# Shaping a minibinder against SrrA

The target is the transcriptional regulatory protein SrrA from an uncultured Oscillibacter species, possibly just one domain of it.

Target sequence: MMELVSRVRALLRRAGQGAQRRTLSCGAVTLDHDRHEVRVSDQPVSLTLKEYDLLHFLVRNPGMVFTREKLLSDVWGYDYEGGTRTVDVHVQTLRQKLGESAKIIQTVRGVGYRAGEGRT

Starting binder, 83 residues: SEEEIMPLLLELAEPAMDIKDEAVEIGDEGELYDGAMKIFNITMTQIQNGKTKAERQAILNKGKAKLAEVRKKVDAKKAALNQ

Predicted structure:
């Protein structure tokens, strides 16, 4: 059991290393996708799995605006039975945890959400 | 604990986010929009810091009551705009 799990993990790491670096940044926020770790100004931040997935999705598509329906489908899955309010709640809990870097998650009023450095 | 809190946050979000969306539709992105979001964010933090299920439910109920007052203002403004 444990030996098989270890071998599977090693194969997955090698596949990820051969493609591209899985580190993303937006402003002071850095995501290490291989470790599922987030840092804000180099300080670690503890996110739930769905908070991480939402942040990762937005940051890997910088500047793109996504509706709540699209985010729900792509981050939670098309078979998720919750409503789009799930997205709104996770955006707010994520902003709370990002502190001053919450500005990288932008609300486009009447449309949805996007990631950006909060310039203008 | 996350599994216990998330349903409460979703219950809070329904009235709060309805008000937020309707405020955008009626062009009141100041008082009504910001008011609903402030109530949501403060109540969310209080729920997360609650020590018992009963305490979290009481906090949720108070937050929903505050949102109900904002809902009255939204409904009144919508009725005036439909004149």
């Amino acid at each position: 059991m444990m030996e098989l799990v270890s071998r599977v993990r090693a194969l997955l790491r090698r596949a990820g290393q051969g493609a591209q670096r899985r580190t993303l940044s937006c402003g002071a926020v850095t995501l290490d996708h291989d470790r599922h770790e987030v840092r804000v100004s180099d300080q670690p931040v503890s996110l739930t799995l769905k908070e991480y997935d939402l942040l990762h999705f937005l940051v890997r598509n910088p500047g793109m605006v996504f509706t709540r329906e699209k985010l729900l489908s792509d981050v939670w899955g098309y078979d998720y039975e919750g409503g789009t309010r799930t997205v709104d709640v996770h955006v707010q809990t994520l902003r709370q945890k990002l502190g001053e870097s919450a500005k990288i998650i932008q609300t486009v009023r009447g449309v949805g959400y996007r990631a950006g450095e909060g310039r203008t | 604990s996350e599994e216990e809190i998330m349903p409460l946050l979703l219950e809070l979000a329904e009235p709060a986010m309805d008000i937020k969306d309707e405020a955008v539709e009626i062009g009141d992105e100041g008082e009504l929009y910001d008011g609903a979001m402030k109530i949501f964010n403060i109540t969310m933090t209080q729920i997360q810091n609650g020590k018992t299920k009963a305490e979290r439910q009481a906090i949720l109920n108070k937050g929903k009551a505050k949102l109900a007052e904002v809902r009255k203002k939204v409904d009144a403004k919508k009725a005036a705009l439909n004149q």

The site centres on a helical stretch of the target, where hydrophobic Val89 lies among Arg85, Asp88, Gln92 and Gln96. Target Thr48, Glu51 and Lys97 form one flank, and Arg68 and the loop residue Arg109 the other. The binder faces this surface with helices 1 and 2 and a loop.

All structures and outcomes here are computed predictions, not measurements, and real binding may differ. Each design is made from, and compared with, the best so far, called the reference.

## The surface around target Val89

The first design combines L9M and A13E in helix 1, where Leu9 rests against target Val89 and Ala13 only grazes target Arg85 and Val89. Introduced into this binder, the pair is a large predicted setback for binding. No reliable bound arrangement emerges. A carboxylate beside hydrophobic Val89 may be costly, but the two mutations cannot be judged separately.

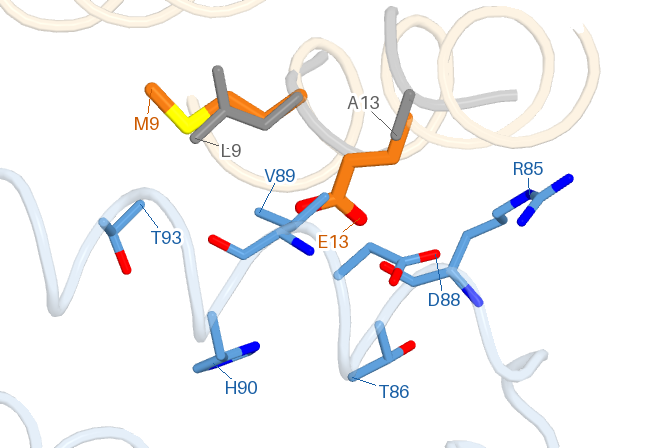
L9M and A13E overlaid on the reference pose near target Arg85 and Val89, with old side chains gray, new ones orange and target residues blue. Dashes in these pictures mark polar contacts in a single prediction; a bond that most other predictions lack is treated as absent in the text.

A13I alone changes the same small, lightly engaged alanine. Predicted affinity is improved, and this design becomes the reference. Ile13 nestles against target Arg85, Asp88 and Val89, although binder Asp21 loses its salt bridges to target Arg68 and Arg85. The branched side chain probably fills space that alanine leaves empty.

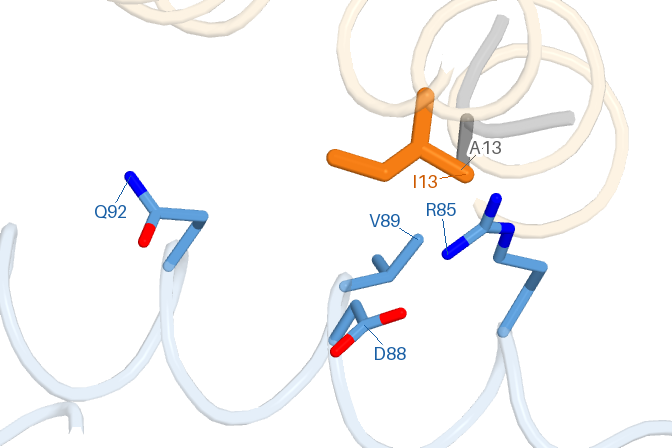
A13I beside target Arg85, Asp88, Val89 and Gln92.

## Along the target helix, from Gln96 to Arg85

Q48L replaces a helix 2 glutamine that hydrogen-bonds to target Gln96. Relative to the reference, it is predicted to be strongly detrimental to binding. The binder can no longer be placed with confidence, possibly because leucine lacks the amide needed for that bond.

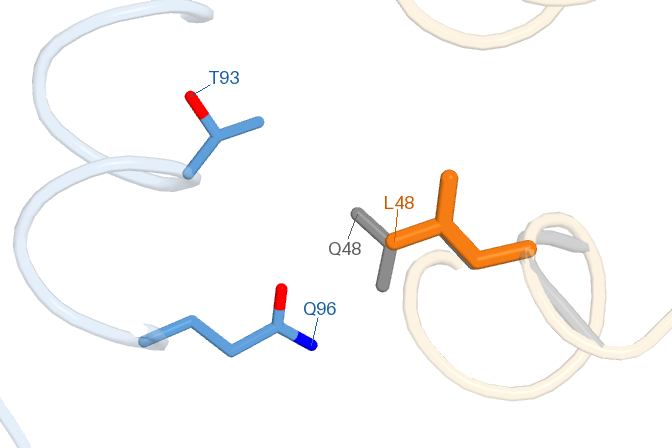
Q48L overlaid on the reference pose near target Thr93 and Gln96.

M17F alters a helix 1 methionine lying against target Arg85. In this binder, it is a predicted improvement for binding and is carried forward. Phe17 meets target Asp88 and Gln92. Binder Asp21 regains its salt bridge to Arg85, while binder Met37 loses its packing on Gln92. A flat, rigid ring may cover this surface better than a flexible chain.

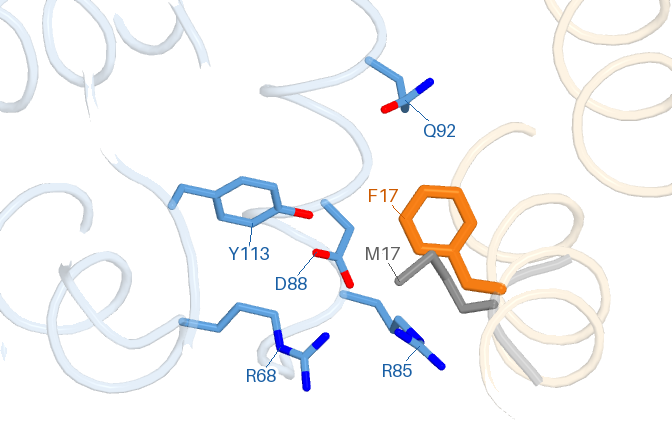
M17F among target Arg68, Arg85, Asp88, Gln92 and Tyr113.

E22Q in helix 1 comes with G30D in helix 2, and neither original residue touches the target consistently. Computed affinity is severely compromised. The replacements make no lasting contact either, yet binder Asp18 and Asp21 lose their salt bridges to target Arg85. An indirect effect is plausible, perhaps from losing glycine's backbone freedom beside the loop, but neither mutation is tested alone.

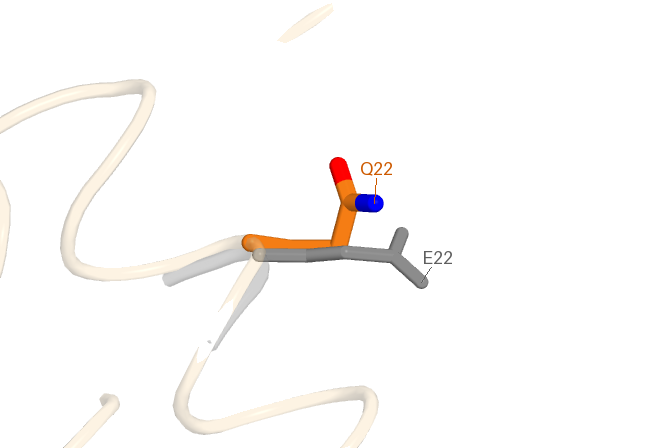
E22Q, with no target residue near enough to draw.

F40R puts a charged residue in helix 2, where Phe40 leans on target Gln92. Against the reference, it is expected to harm binding greatly. The complex has no dependable predicted geometry. Arginine probably cannot reproduce the ring's packing, and its charge is costly to shield from water.

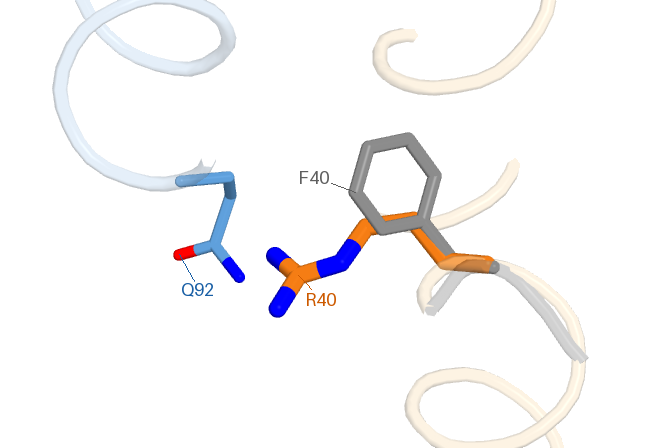
F40R overlaid on the reference pose beside target Gln92.

L10D replaces a helix 1 leucine that contacts target Arg85 and Val89. Here, it is a major setback for modelled binding. The binder's placement becomes uncertain. Although aspartate could in principle pair with the arginine, nonpolar contact with the valine seems to matter more.

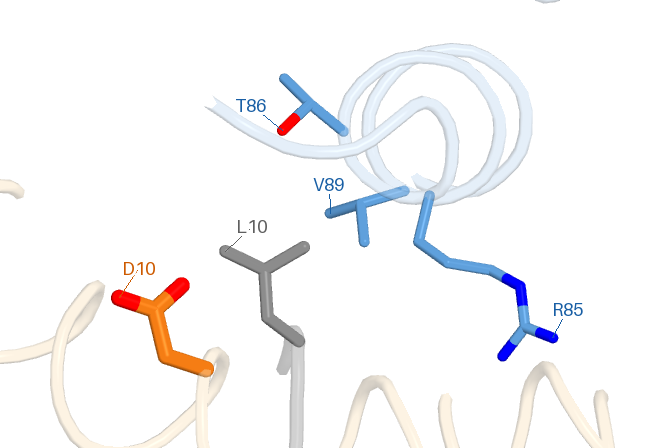
L10D near target Arg85, Thr86 and Val89.

## The rim and centre of the site

K20V and T45K arrive together. Lys20 in helix 1 has no persistent target contact, while Thr45 in helix 2 hydrogen-bonds to target Gln96. Predicted affinity for the pair is improved, and both join the reference.

Val20 has no regular partner, and Lys45 only brushes Gln96. Elsewhere, binder Phe17 gains a backbone hydrogen bond to target Arg85, and binder Glu29 and Tyr33 settle against target Arg109. That gain at Arg85 comes as binder Leu10 loses its packing there and binder Glu14 its salt bridge. Removing Lys20, near target Arg68 in the starting design, may ease repulsion, but credit cannot be assigned to either mutation.

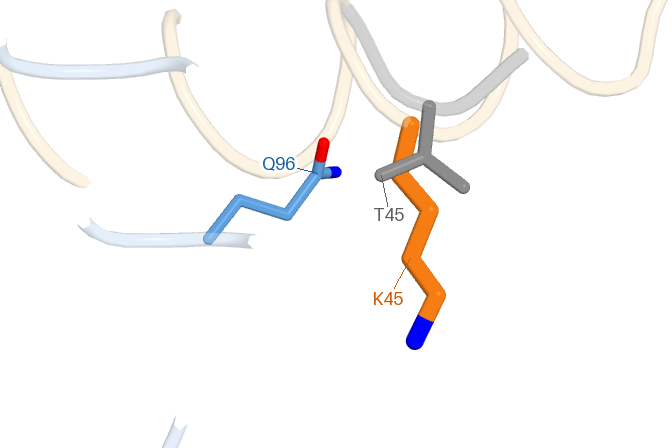
T45K beside target Gln96.

M37Q changes a helix 2 methionine that now only skims target Gln92. Relative to the reference, it is predicted to be neutral for binding and is not kept. Gln37 makes no sustained contact, suggesting that this position contributes little.

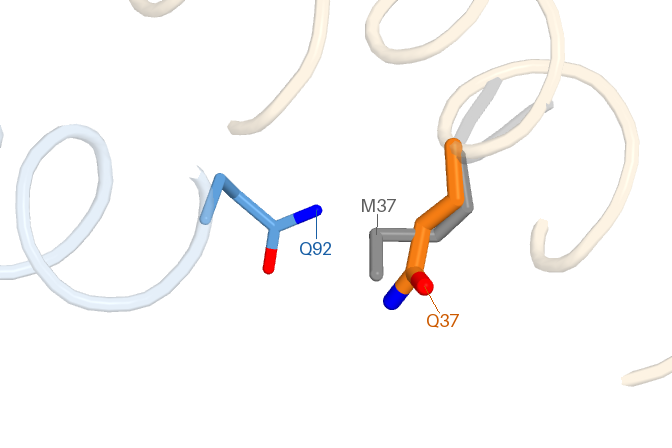
M37Q near target Gln92.

I13M revisits the binder isoleucine seated against target Arg85, Asp88 and Val89. In this binder, it is a large predicted setback. Met13 touches the same residues, and binder Phe17 loses contact with target Gln92. Binder Leu10, Asp34 and Met37 gain contacts with target Thr86, Arg109 and Gln92, respectively. The contacts alone do not explain so large a drop, though a longer, unbranched chain may fit less snugly.

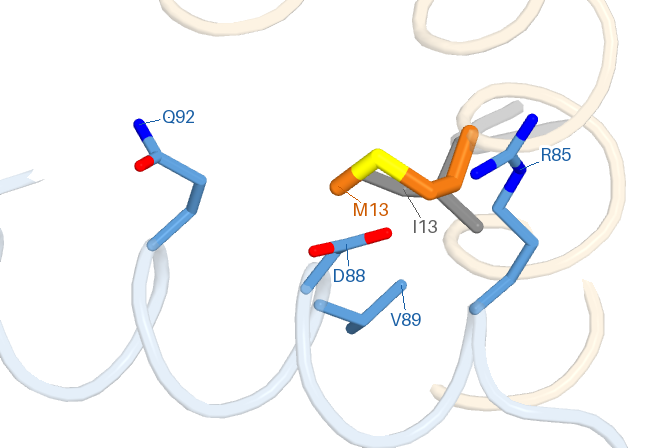
I13M beside target Arg85, Asp88, Val89 and Gln92.

## The ends of binder helix 1

E2K reverses the charge of binder Glu2, which touches target Thr48, sits near target Glu51 and forms a salt bridge with target Lys97. Expected affinity is badly compromised. No trustworthy pose is found. Trading attraction to Lys97 for repulsion may outweigh any relief near Glu51.

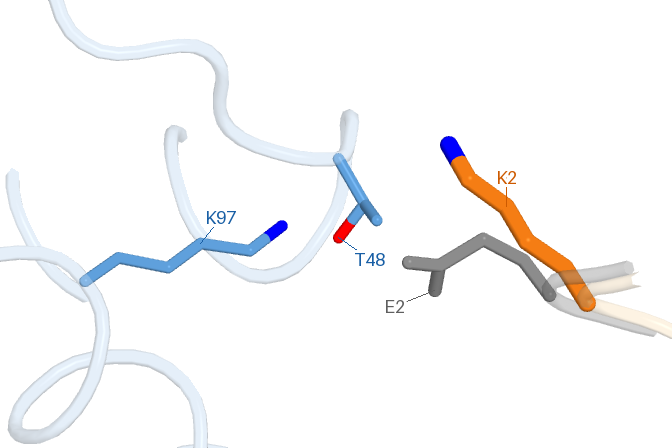
E2K overlaid on the reference pose near target Thr48 and Lys97.

M6Y and V24R change binder Met6, which lies across target Val89 and His90, and binder Val24, which touches target Arg109. Compared with the reference, the pair is predicted to be highly detrimental to binding. The bound position is left unresolved. Tyrosine might crowd its site, the new arginine might repel Arg109, or both.

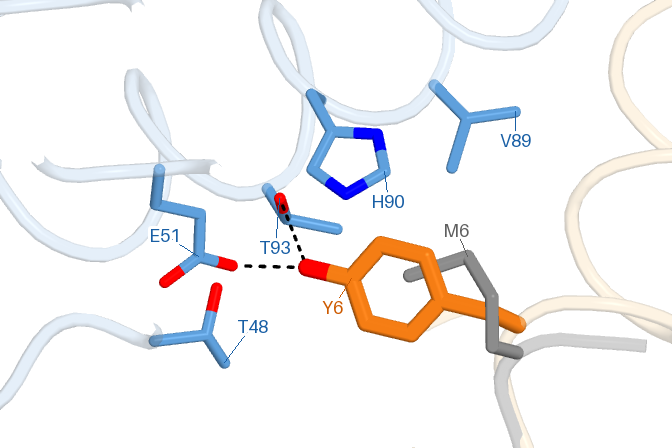
M6Y among target Thr48, Glu51, Val89, His90 and Thr93.

## Around target Arg85 and Gln92

F17W is paired with M44Q. Binder Phe17 engages target Arg85, Asp88 and Gln92, while Met44 in helix 2 covers target Gln92, Thr93 and Gln96. Introduced together, they are a severe setback for computed binding. No convincing complex results. The larger ring may not fit, or glutamine may weaken nonpolar packing, and this design cannot distinguish the two.

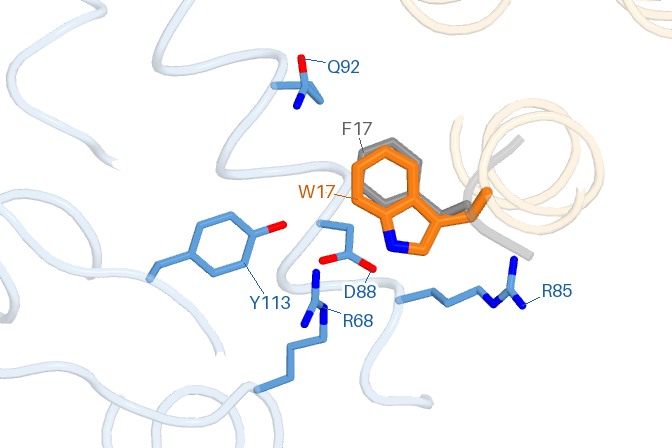
F17W among target Arg68, Arg85, Asp88, Gln92 and Tyr113.

I13V trims one carbon from the binder residue facing target Arg85, Asp88 and Val89. Predicted affinity is essentially unaltered, so Ile13 stays. Val13 keeps the same partners, although binder Leu10 loses contact with Val89. Since valine matches isoleucine while alanine and methionine fare worse, branching next to the backbone appears to be the useful feature.

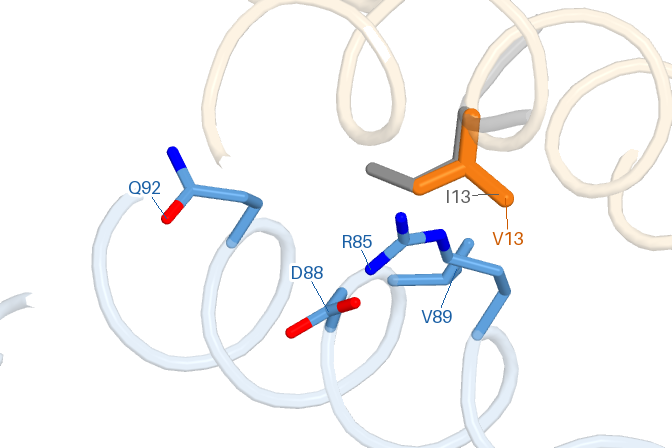
I13V beside target Arg85, Asp88, Val89 and Gln92.

E14S shortens a helix 1 glutamate resting against target Arg85. Relative to the reference, it is expected to be neutral for binding and is not adopted. Ser14 scarcely reaches the arginine. With the glutamate's salt bridge already gone, there is probably little to lose.

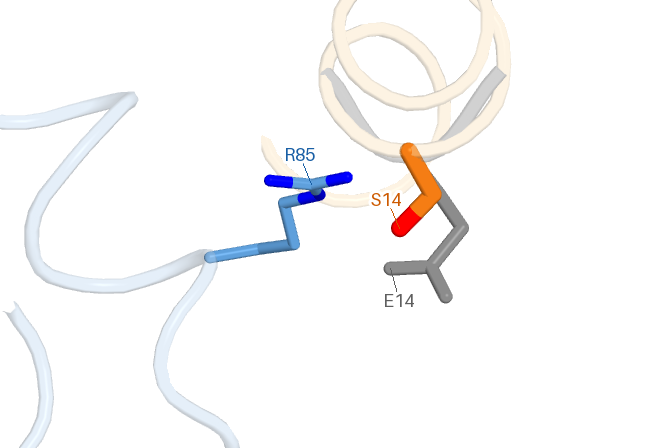
E14S beside target Arg85.

D21W replaces a helix 1 aspartate that forms a salt bridge with target Arg85. In this binder, it is a large predicted setback. The binder has no well-defined placement. Lost charge pairing may contribute, but the A13I design improves without that bridge, so tryptophan's bulk is also suspect.

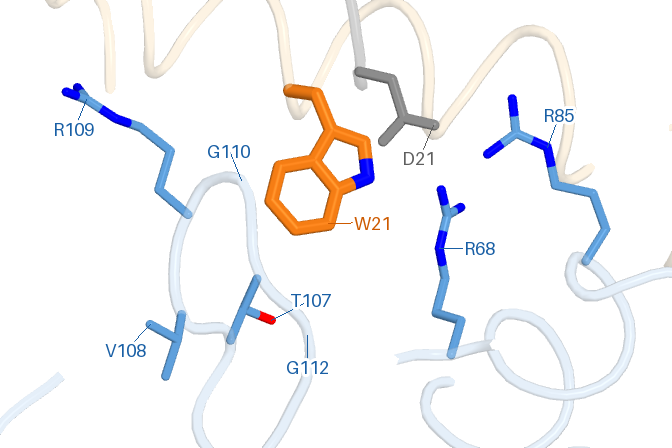
D21W near target Arg68, Arg85, Thr107 and Arg109.

L10W enlarges the binder leucine that now contacts only target Val89. Modelled affinity is sharply compromised. The prediction settles on no credible arrangement. Together with L10D, this suggests that the position needs both nonpolar character and moderate size.

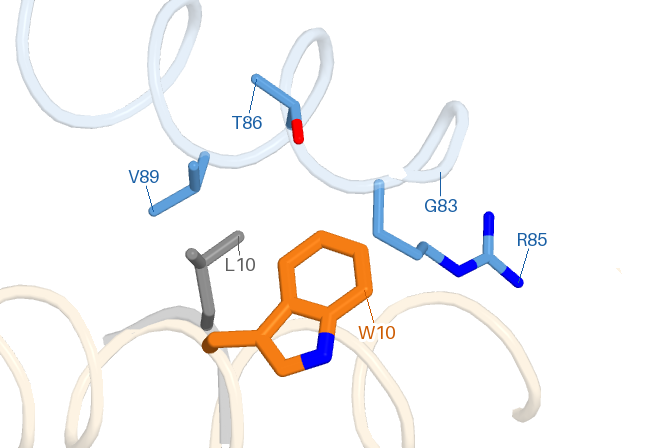
L10W overlaid on the reference pose near target Arg85, Thr86 and Val89.

## The whole interface

The best design carries A13I, M17F, K20V and T45K. It is predicted to bind far better than the starting binder, with a confidently modelled interface.

Final sequence: SEEEIMPLLLELIEPAFDIVDEAVEIGDEGELYDGAMKIFNITMKQIQNGKTKAERQAILNKGKAKLAEVRKKVDAKKAALNQ

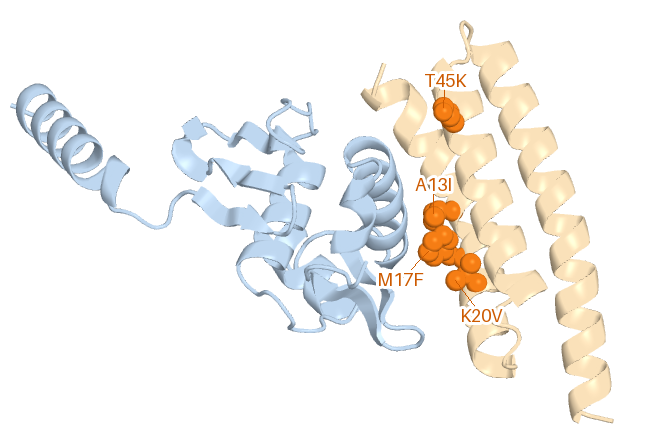
The final complex, with the target pale blue, the binder pale orange and side chains that differ from the start as orange spheres.

The predictions favor a closely fitted nonpolar face on helix 1, where binder Met6, Leu9, Leu10 and Ile13 gather around target Val89. Binder position 13 prefers isoleucine or valine, and position 17 prefers phenylalanine to methionine. On helix 2, they support keeping Phe40 against target Gln92 and the Gln48 amide at target Gln96. Binder Asn41 and Met44 also contact this stretch, though neither is tested alone.

Around that centre, the favored design pairs binder acids with target bases: Glu2 with Lys97, Asp18 and Asp21 with Arg85, and Glu29 with Arg109. Binder positions 14 and 37 tolerate the polar replacements tried. The predictions argue against aspartate at binder position 10, arginine at 40, lysine at 2, methionine at 13, leucine at 48, and tryptophan at 10 or 21.